# Editing a minibinder against a bacterial MerR family protein

The surface this binder covers runs across two helices of the target, a bacterial DNA-binding protein of the MerR family, and onto nearby loops. It mixes alanine, threonine and leucine with several positively charged arginines. The 92-residue minibinder meets it with its third and fourth helices.

Target sequence: MPQLLTIGEVAARTGLAASALRYYERERLLPRAGRKGGKRVWSEDVLDRLALIDVAKAAGFTVAEIQTLLAGFARKAPPGRRWRTLAERKLVELDARLHEVERMKRVLETVTRCECPTLEECSRAIRGANGPRP

Starting binder: MSLEEKAFKTFQKIKETNKNIKNPSKEMDSLIKKIEKKAKELVKGKDPKKIAKQIHRLVIDYIDAAADLGKNGEDAIDLADDLLLLLLEIEQ

Structure prediction before any mutation:
């Protein structure tokens, strides 16, 4: 028999608040909970789903994108083209953010070395370090 | 054609495909009616981001229901995937 976890047990195992779990259910990030003794219950595989949601949030996927990624997942339907499309879009976004962070790092490195006697000279050094976009 | 109009046309294809499914679930038919009401509101242009989010949730429920039909639901799911991607663009 599949093991059922109450919302409290899921919260304890994941560190998520019960309110966050209810929000995820409302937003279709979690499947509709069953009921046992009046309490929300999910099968144990909900823990794998929550781990996937956590990774997607860390990668910068929005709730709407996560909803799209997870559609049909409980039925083990192949995610098809939508997973590839969203992953490719996210990789482009992440590459752009990486380049921007790298550029900002170069500017700060220049600033930490600057012994410029005037604001004008410091400004010129910063513009040189903040080179053209690739 | 606007993103909202593209979404409406894609929904019309889903509606037609749903009519051609042999023995669709009652849930699928109910969801088509709910989505149609919202899709008409979407093309009217009032608060498109909010309406797109509402349709998005309904389309997810539709995909889950269609997946229960296995091979018989695949065409509807393919079109629903197209609709989800359009709705994401509207929601930004």
């Amino acid at each position: 028999m599949p093991q059922l976890l109450t919302i409290g047990e899921v919260a304890a195992r994941t560190g998520l608040a019960a309110s966050a779990l209810r929000y995820y259910e409302r937003e279709r990030l979690l499947p509709r909970a069953g009921r046992k003794g009046g309490k929300r219950v999910w099968s144990e595989d909900v823990l794998d789903r929550l781990a996937l949601i956590d990774v997607a949030k860390a990668a910068g996927f929005t709730v709407a994108e996560i909803q799209t990624l997870l559609a049909g997942f409980a039925r083990k339907a192949p995610p098809g083209r939508r997973w590839r499309t969203l992953a490719e879009r996210k990789l482009v976004e992440l590459d752009a953010r990486l380049h921007e962070v790298e550029r900002m790092k170069r500017v700060l490195e220049t600033v930490t070395r600057c012994e410029c006697p005037t604001l004008e000279e410091c400004s010129r050094a910063i513009r040189g370090a903040n080179g053209p976009r690739p | 054609m606007s993103l909202e109009e593209k979404a409406f046309k894609t929904f019309q294809k889903i509606k037609e495909t749903n009519k051609n499914i042999k023995n669709p679930s009652k849930e699928m038919d109910s969801l088509i009616k709910k989505i149609e009401k919202k899709a008409k509101e979407l093309v009217k242009g009032k608060d498109p981001k909010k309406i797109a989010k509402q349709i998005h949730r309904l389309v997810i429920d539709y995909i889950d229901a269609a997946a229960d039909l296995g091979k018989n639901g695949e065409d509807a799911i393919d079109l629903a995937d197209d609709l989800l991607l359009l709705l994401l663009e509207i929601e930004q």

All structures and binding effects here are computed predictions, and none is an experimental finding. Each design edits the working design, meaning the best so far, and is compared with it. Every edit is to the binder.

## 1. Leu85Ile

The Leu85Ile variant shows far better predicted binding. On the binder's fourth helix, Leu85 rests against the target's Thr85 and Leu86. Isoleucine keeps those partners and also reaches the target's Arg82. Nearby, the binder's Asp78 and Asp81 make new contacts with the target's Arg81, while the binder's Arg57 loses a salt bridge to the target's Glu27.

Isoleucine is as large and greasy as leucine but branches closer to the backbone, so the gain probably comes from shape. This becomes the working design.

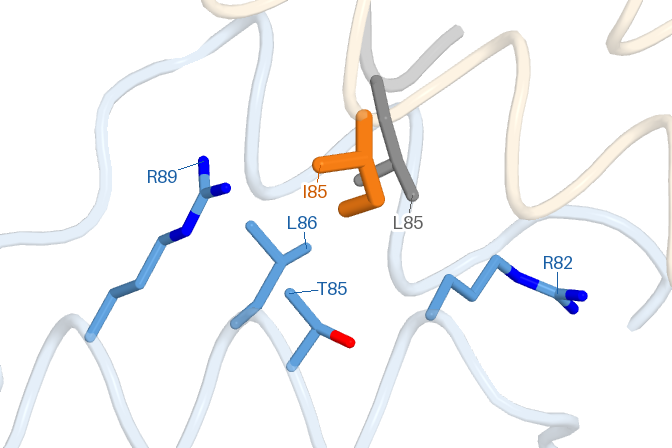
Leu85Ile beside the target's Arg82, Thr85, Leu86 and Arg89, with the old side chain gray, the new one orange and target residues blue. The close-ups each come from a single predicted structure, whose polar contacts are dashed; some don't hold up in repeat predictions, and the text doesn't count them.

## 2. Ile77Phe + Asp81Glu

With Ile77Phe + Asp81Glu, the binder is predicted to hold the target more loosely than the working design does. Both positions lie on helix 4. Ile77 only grazes the target's Arg82, whereas phenylalanine settles against the target's Gly72. Glu81 keeps the salt bridge to Arg82 but loses aspartate's hydrogen bond to the target's Arg81 backbone.

The binder's Asp78 also lets go of Arg81, and its Ile85 leaves the target's Thr85. The larger side chains may unsettle this stretch, though either could be responsible. Neither is kept.

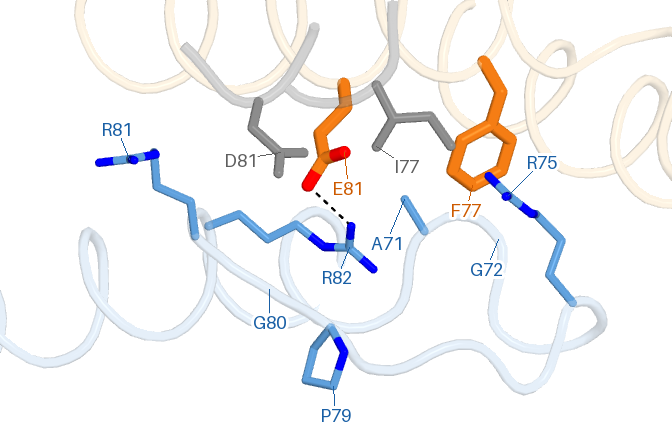
Ile77Phe + Asp81Glu with the target's Gly72, Arg81, Arg82 and surrounding residues.

## 3. Leu79Val + Ile85Met

When Leu79Val + Ile85Met is modeled, the complex is destabilized. The binder's Leu79 only brushes the target's Arg81, and valine has no lasting contact. Met85 still lies against the target's Thr85 and Leu86 but misses Arg82, as leucine does. The contacts that the binder's Asp78 and Asp81 gain with Arg81 in design 1 also disappear.

Flexible methionine may fill this spot less snugly than isoleucine, although the valine could contribute too. The working design stays as it is.

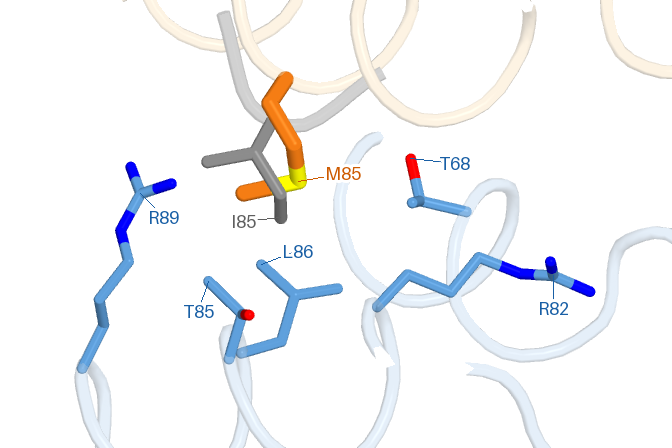
Ile85Met among the target's Thr68, Arg82, Thr85, Leu86 and Arg89.

## 4. Asp61Ser + Asp81Phe

Applied to this binder, Asp61Ser + Asp81Phe is predicted to benefit binding. On helix 3, serine replaces a salt bridge to the target's Arg28 with a hydrogen bond. Position 81 gives up its salt bridge and backbone hydrogen bond, and the phenylalanine ring spreads across the target's Thr68, Arg81, Arg82, Thr85 and Leu86. Elsewhere, the binder's Ala67 moves from the target's Arg75 to Gly72, and its Asp68 loses a salt bridge to Arg75.

Arginine has a hydrocarbon stalk beneath its charged tip, so broad packing plausibly repays the lost charge pairs. Both edits are carried forward, and they share the credit.

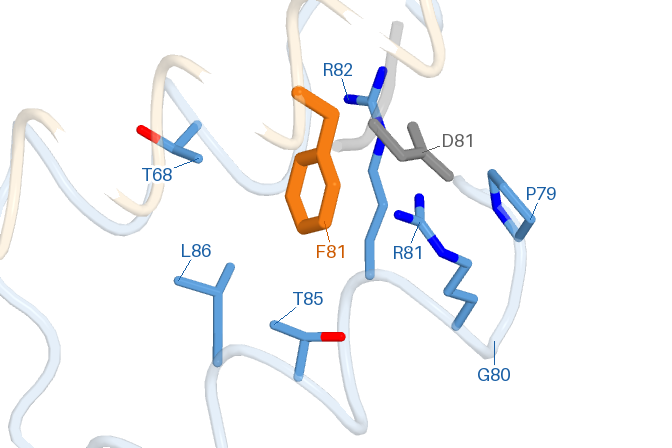
Asp81Phe with the target's Thr68, Arg81, Arg82, Thr85 and Leu86.

## 5. Glu91Ile

The Glu91Ile variant is predicted to be a much weaker binder than the working design. Glu91, at the end of helix 4, has no persistent partner on the target, and isoleucine only skims the target's Ala64. Farther away, the binder's Ile63, Ala67 and Phe81 lose contact with the target's Ala71, Gly72 and Arg81, respectively, though Phe81 picks up Gly72.

The binder may be sitting differently, but the local contacts do not explain so large a drop. Glu91 stays.

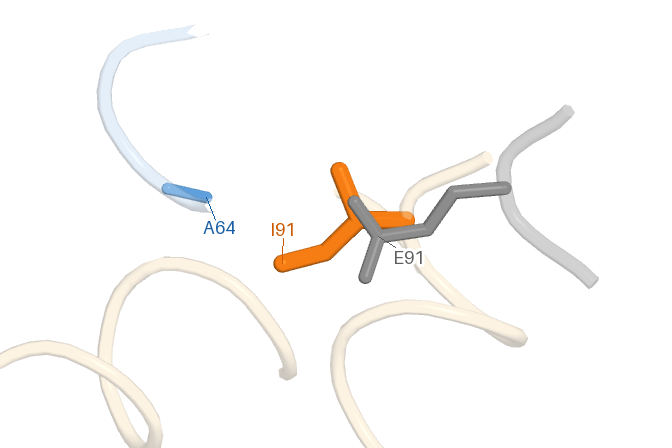
Glu91Ile near the target's Ala64.

## 6. Ala67Asp

In this binder, Ala67Asp sharply reduces predicted binding. Ala67, on helix 3, fits against Gly72 in a target loop. Aspartate makes only glancing contact with that loop's Gly72, Phe73 and Ala74.

A methyl group can sit close to a glycine backbone, while a carboxylate needs more room and either water or a polar partner. It seems to find no such partner here, and the edit is dropped.

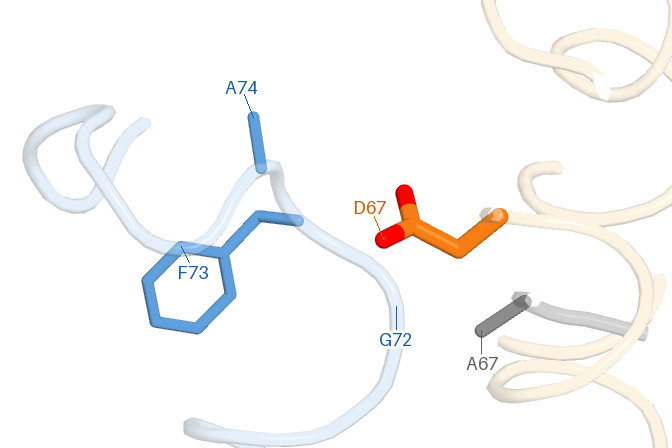
Ala67Asp beside the target's Gly72, Phe73 and Ala74.

## 7. Phe81Glu

The Phe81Glu variant shows far poorer binding in the model. Glutamate forms a salt bridge with the target's Arg82 and a hydrogen bond to its Arg81 backbone, but abandons the ring's packing against the target's Thr68, Thr85 and Leu86. The binder's Ala67 and Asp68 return to the target's Arg75.

This single edit isolates position 81. Even with arginines to pair with, an acid does much worse than phenylalanine, which suggests that covering this surface matters more than matching its charge. Phe81 remains.

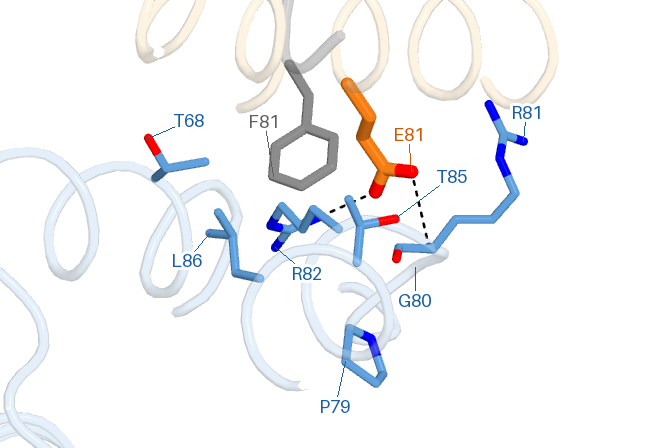
Phe81Glu with the target's Thr68, Arg81, Arg82, Thr85 and Leu86.

## 8. Ser61Leu + Ile63Val

With Ser61Leu + Ile63Val, the binder is predicted to hold the target more tightly than the working design does. Both edits are on helix 3. Leu61 trades serine's hydrogen bond to the target's Arg28 for packing against the same residue. Val63, one carbon smaller than isoleucine, still touches the target's Ala71.

Leucine may suit the arginine's stalk, and it favors a helix more than serine does, but its effect cannot be separated from the valine's. Both edits join the working design.

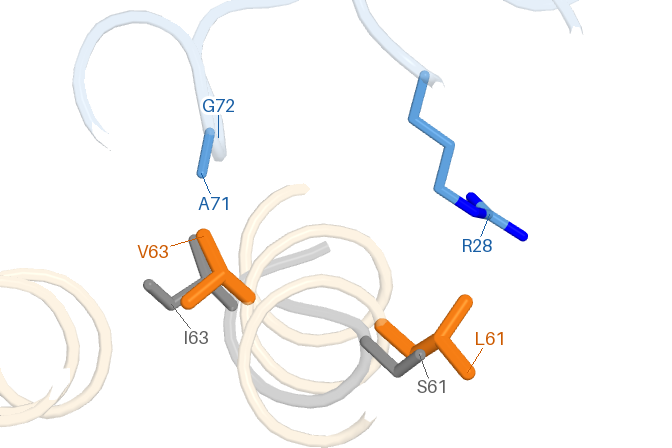
Ser61Leu + Ile63Val with the target's Arg28, Ala71 and Gly72.

## 9. Leu61Asp + Asp64Trp

Modeling Leu61Asp + Asp64Trp gives a less stable complex. In the working design, the binder's Leu61 leans on the target's Arg28 while its Asp64, a helical turn away, forms a salt bridge with it. The edits hand that bridge to Asp61, and Trp64 lies against the target's Arg49.

Arg28 thus keeps an acidic partner but loses the leucine, and the binder's Arg57 now sits near it, positive beside positive. Either change could contribute to the decline, and the pair is set aside.

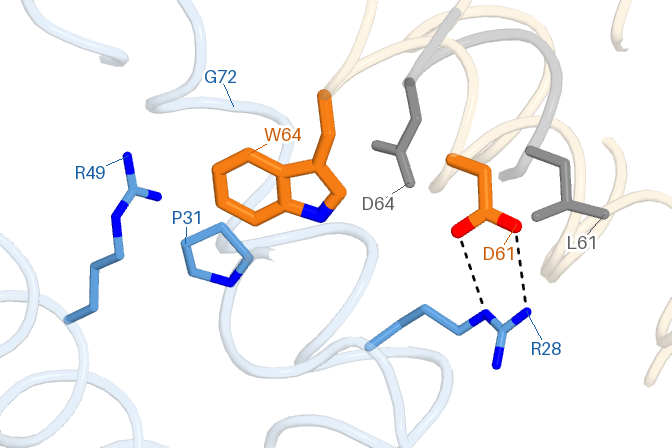
Leu61Asp + Asp64Trp with the target's Arg28, Pro31, Arg49 and Gly72.

## 10. His56Tyr + Ile85Trp

His56Tyr + Ile85Trp is predicted to be highly detrimental to binding. In the working design, His56 on helix 3 touches the target's Ala64 and hydrogen-bonds to its Thr68, while Ile85 nestles against the target's Thr85, Leu86 and Arg89.

The variant cannot be placed reliably on the target, so its contacts are unknown. Both replacements are bulkier, and crowding at either position is a reasonable guess. Neither is kept.

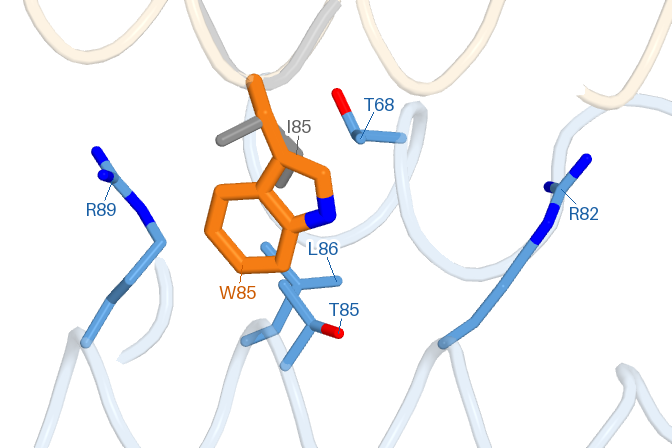
Ile85Trp laid onto the earlier design's pose, with the target's Thr68, Arg82, Thr85, Leu86 and Arg89.

## 11. Phe81Gly + Leu88Gln

The Phe81Gly + Leu88Gln variant is expected to bind far more weakly than the working design. Glycine removes the ring at position 81 entirely and tends to loosen a helix. Glutamine puts a polar amide where the binder's Leu88 covers the target's Ala64, Glu65 and Thr68.

No trustworthy binding arrangement emerges, plausibly because helix 4 loses much of its nonpolar face at once. The working design is unchanged.

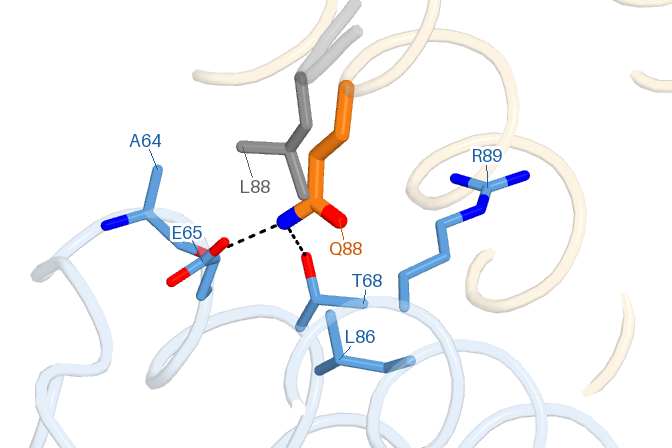
Leu88Gln with the target's Ala64, Glu65, Thr68, Leu86 and Arg89.

## 12. Ile85Thr + Leu88Val

In the model, Ile85Thr + Leu88Val greatly reduces binding. Threonine branches like isoleucine, but offers a smaller, more polar side chain to the target's Thr85 and Leu86. Valine stays nonpolar but has less reach than leucine toward the target's Ala64 and Thr68.

The binder's position becomes uncertain, so gaps left by the shorter side chains are only a possible explanation. Both edits are discarded.

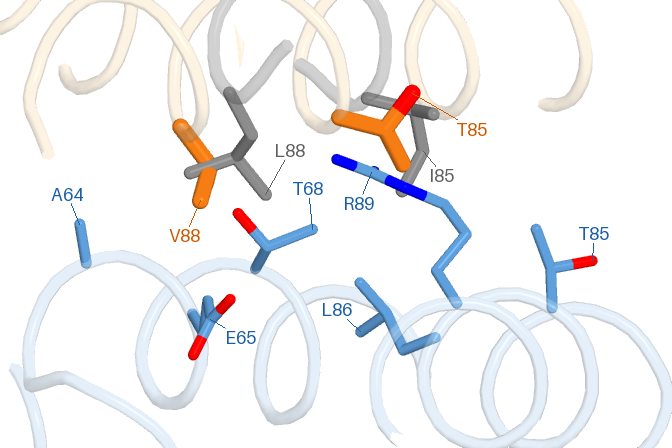
Ile85Thr + Leu88Val with the target's Ala64, Glu65, Thr68, Thr85, Leu86 and Arg89.

## 13. Ile60Asn + Leu61Val

The Ile60Asn + Leu61Val variant shows much poorer predicted binding. On helix 3, Ile60 rests on the target's Gln67 and Leu61 on its Arg28. Asparagine makes the first position polar, and valine shortens the second.

The model finds no convincing placement for this variant. Lost packing could be the reason, and both replacements are also less suited to a helix. Ile60 and Leu61 stay.

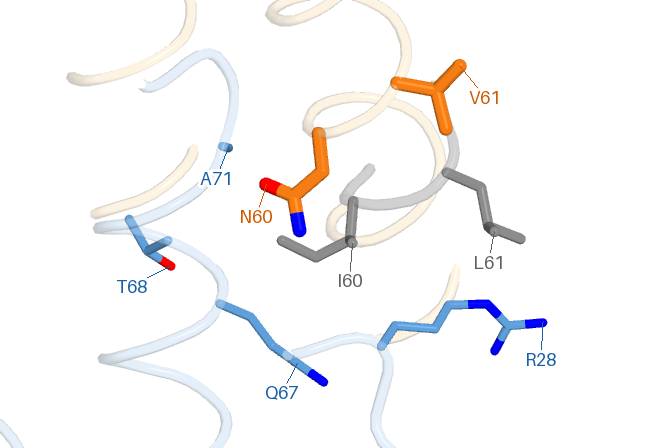
Ile60Asn + Leu61Val with the target's Arg28, Gln67, Thr68 and Ala71.

## 14. Leu84Tyr + Glu89Asp

With Leu84Tyr + Glu89Asp, the binder is predicted to grip far more loosely than the working design. On helix 4, tyrosine keeps Leu84's contact with the target's Thr68 and adds Ala71. Asp89 preserves the salt bridge to the target's Arg89 but loses the packing that the longer glutamate provides. The binder's Ile85 also slips off the target's Leu86.

The ring may push the helix out of place, or the shorter acid may fit less well. Neither edit is carried forward.

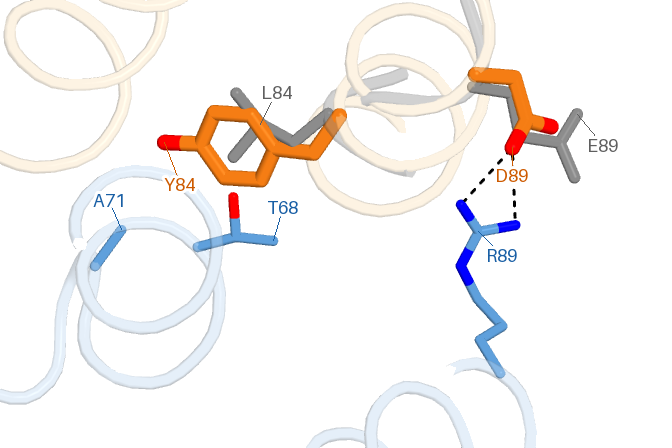
Leu84Tyr + Glu89Asp with the target's Thr68, Ala71 and Arg89.

## 15. Leu61Phe + Phe81Tyr

When Leu61Phe + Phe81Tyr is modeled, the complex is strongly destabilized. Phenylalanine brings a rigid ring to the position facing the target's Arg28. Tyrosine adds a hydroxyl to the ring that sits among the target's Thr68, Arg81, Arg82 and Thr85.

There is no dependable structure from which to read new contacts. The hydroxyl might lack room or a partner, or Phe61 might be too bulky. The working design keeps Leu61 and Phe81.

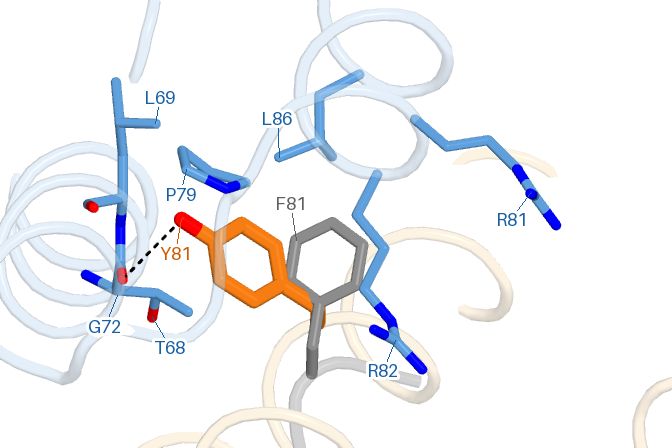
Phe81Tyr with the target's Thr68, Leu69, Gly72, Pro79, Arg81, Arg82 and Leu86.

## 16. Asp64Ala + Ala67Pro

Applied to this binder, Asp64Ala + Ala67Pro is predicted to harm binding severely. Ala64 cannot make aspartate's salt bridge to the target's Arg28 and finds no other steady partner. Pro67 loses alanine's fit against the target's Gly72 and only grazes its Arg75.

Proline also lacks the backbone hydrogen that helices use for bonding, so it may distort helix 3. The cost cannot be divided between the edits, and both are dropped.

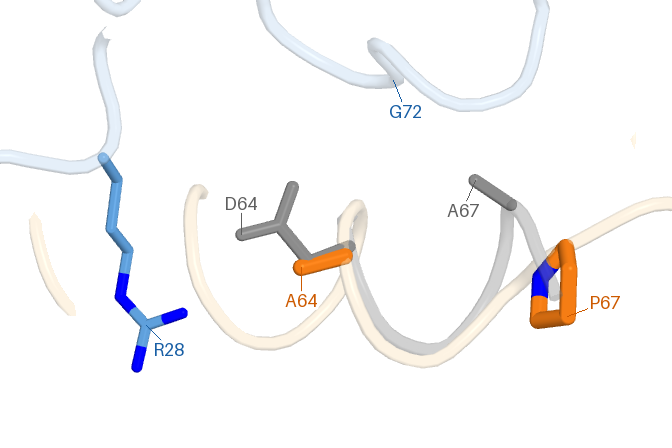
Asp64Ala + Ala67Pro with the target's Arg28 and Gly72.

## 17. Ile60Arg + Asp82Tyr

The Ile60Arg + Asp82Tyr variant is a far weaker predicted binder than the working design. Arginine replaces the compact side chain resting on the target's Gln67 with a long, positive one, not far from the target's Arg28. On helix 4, tyrosine removes Asp82's salt bridge to the target's Arg81.

The model cannot settle on how this variant binds. Both edits make the binder more positive, which may suit an arginine-rich surface poorly. Neither is adopted.

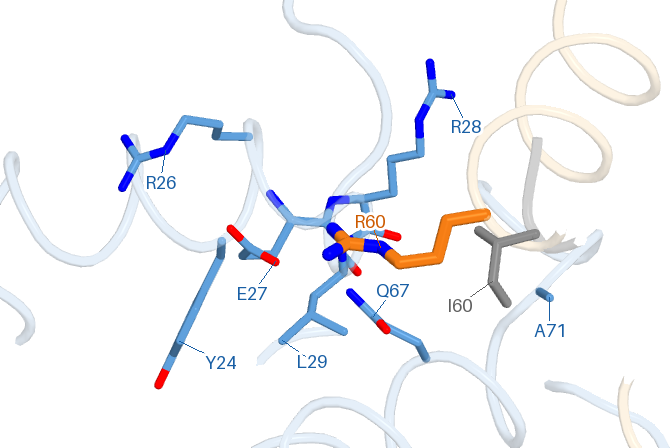
Ile60Arg laid onto the earlier design's pose, with target residues including Glu27, Arg28, Gln67 and Ala71.

## What this target wants

The best design overall is design 8, which differs from the start by Asp61Leu + Ile63Val + Asp81Phe + Leu85Ile. It is predicted to bind far better than the starting binder, and its interface is modeled with confidence.

Final binder: MSLEEKAFKTFQKIKETNKNIKNPSKEMDSLIKKIEKKAKELVKGKDPKKIAKQIHRLVILYVDAAADLGKNGEDAIDLAFDLLILLLEIEQ

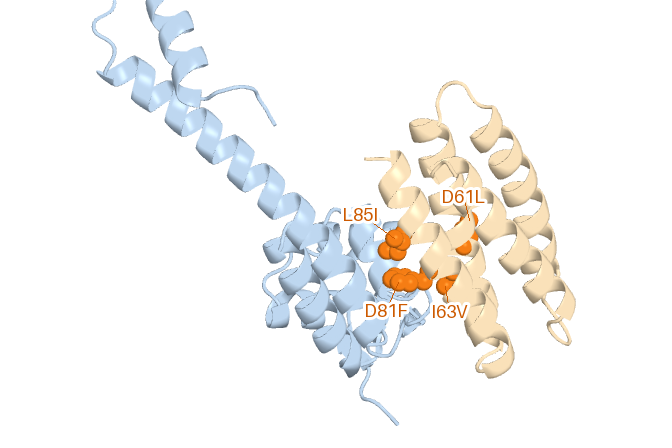
The final complex, with the target pale blue, the binder pale orange and side chains that differ from the start as orange spheres.

On the binder's helix 4, the predictions favor a well-fitted nonpolar face. Single edits give the clearest evidence: phenylalanine over glutamate at position 81, against the target's Thr68 and neighboring arginines, and isoleucine over leucine at 85, against the target's Thr85 and Leu86. The binder's Leu84 and Leu88 complete this face, flanked by Asp82 and Glu89, which pair with the target's Arg81 and Arg89.

On helix 3, they favor a small residue at 67, where alanine meets the target's Gly72. Support for the rest is less direct: Leu61 and Asp64 offer packing and charge to the target's Arg28, His56 hydrogen-bonds to its Thr68, and Ile60 and Val63 cover its Gln67 and Ala71.

The predictions argue against an acid at binder position 67 or 81, and against isoleucine at 91. Paired edits also warn against shrinking, enlarging or adding polarity to the nonpolar side chains at 60, 84, 85 and 88. Overall, they favor close nonpolar packing, even against arginines, with salt bridges around the edges.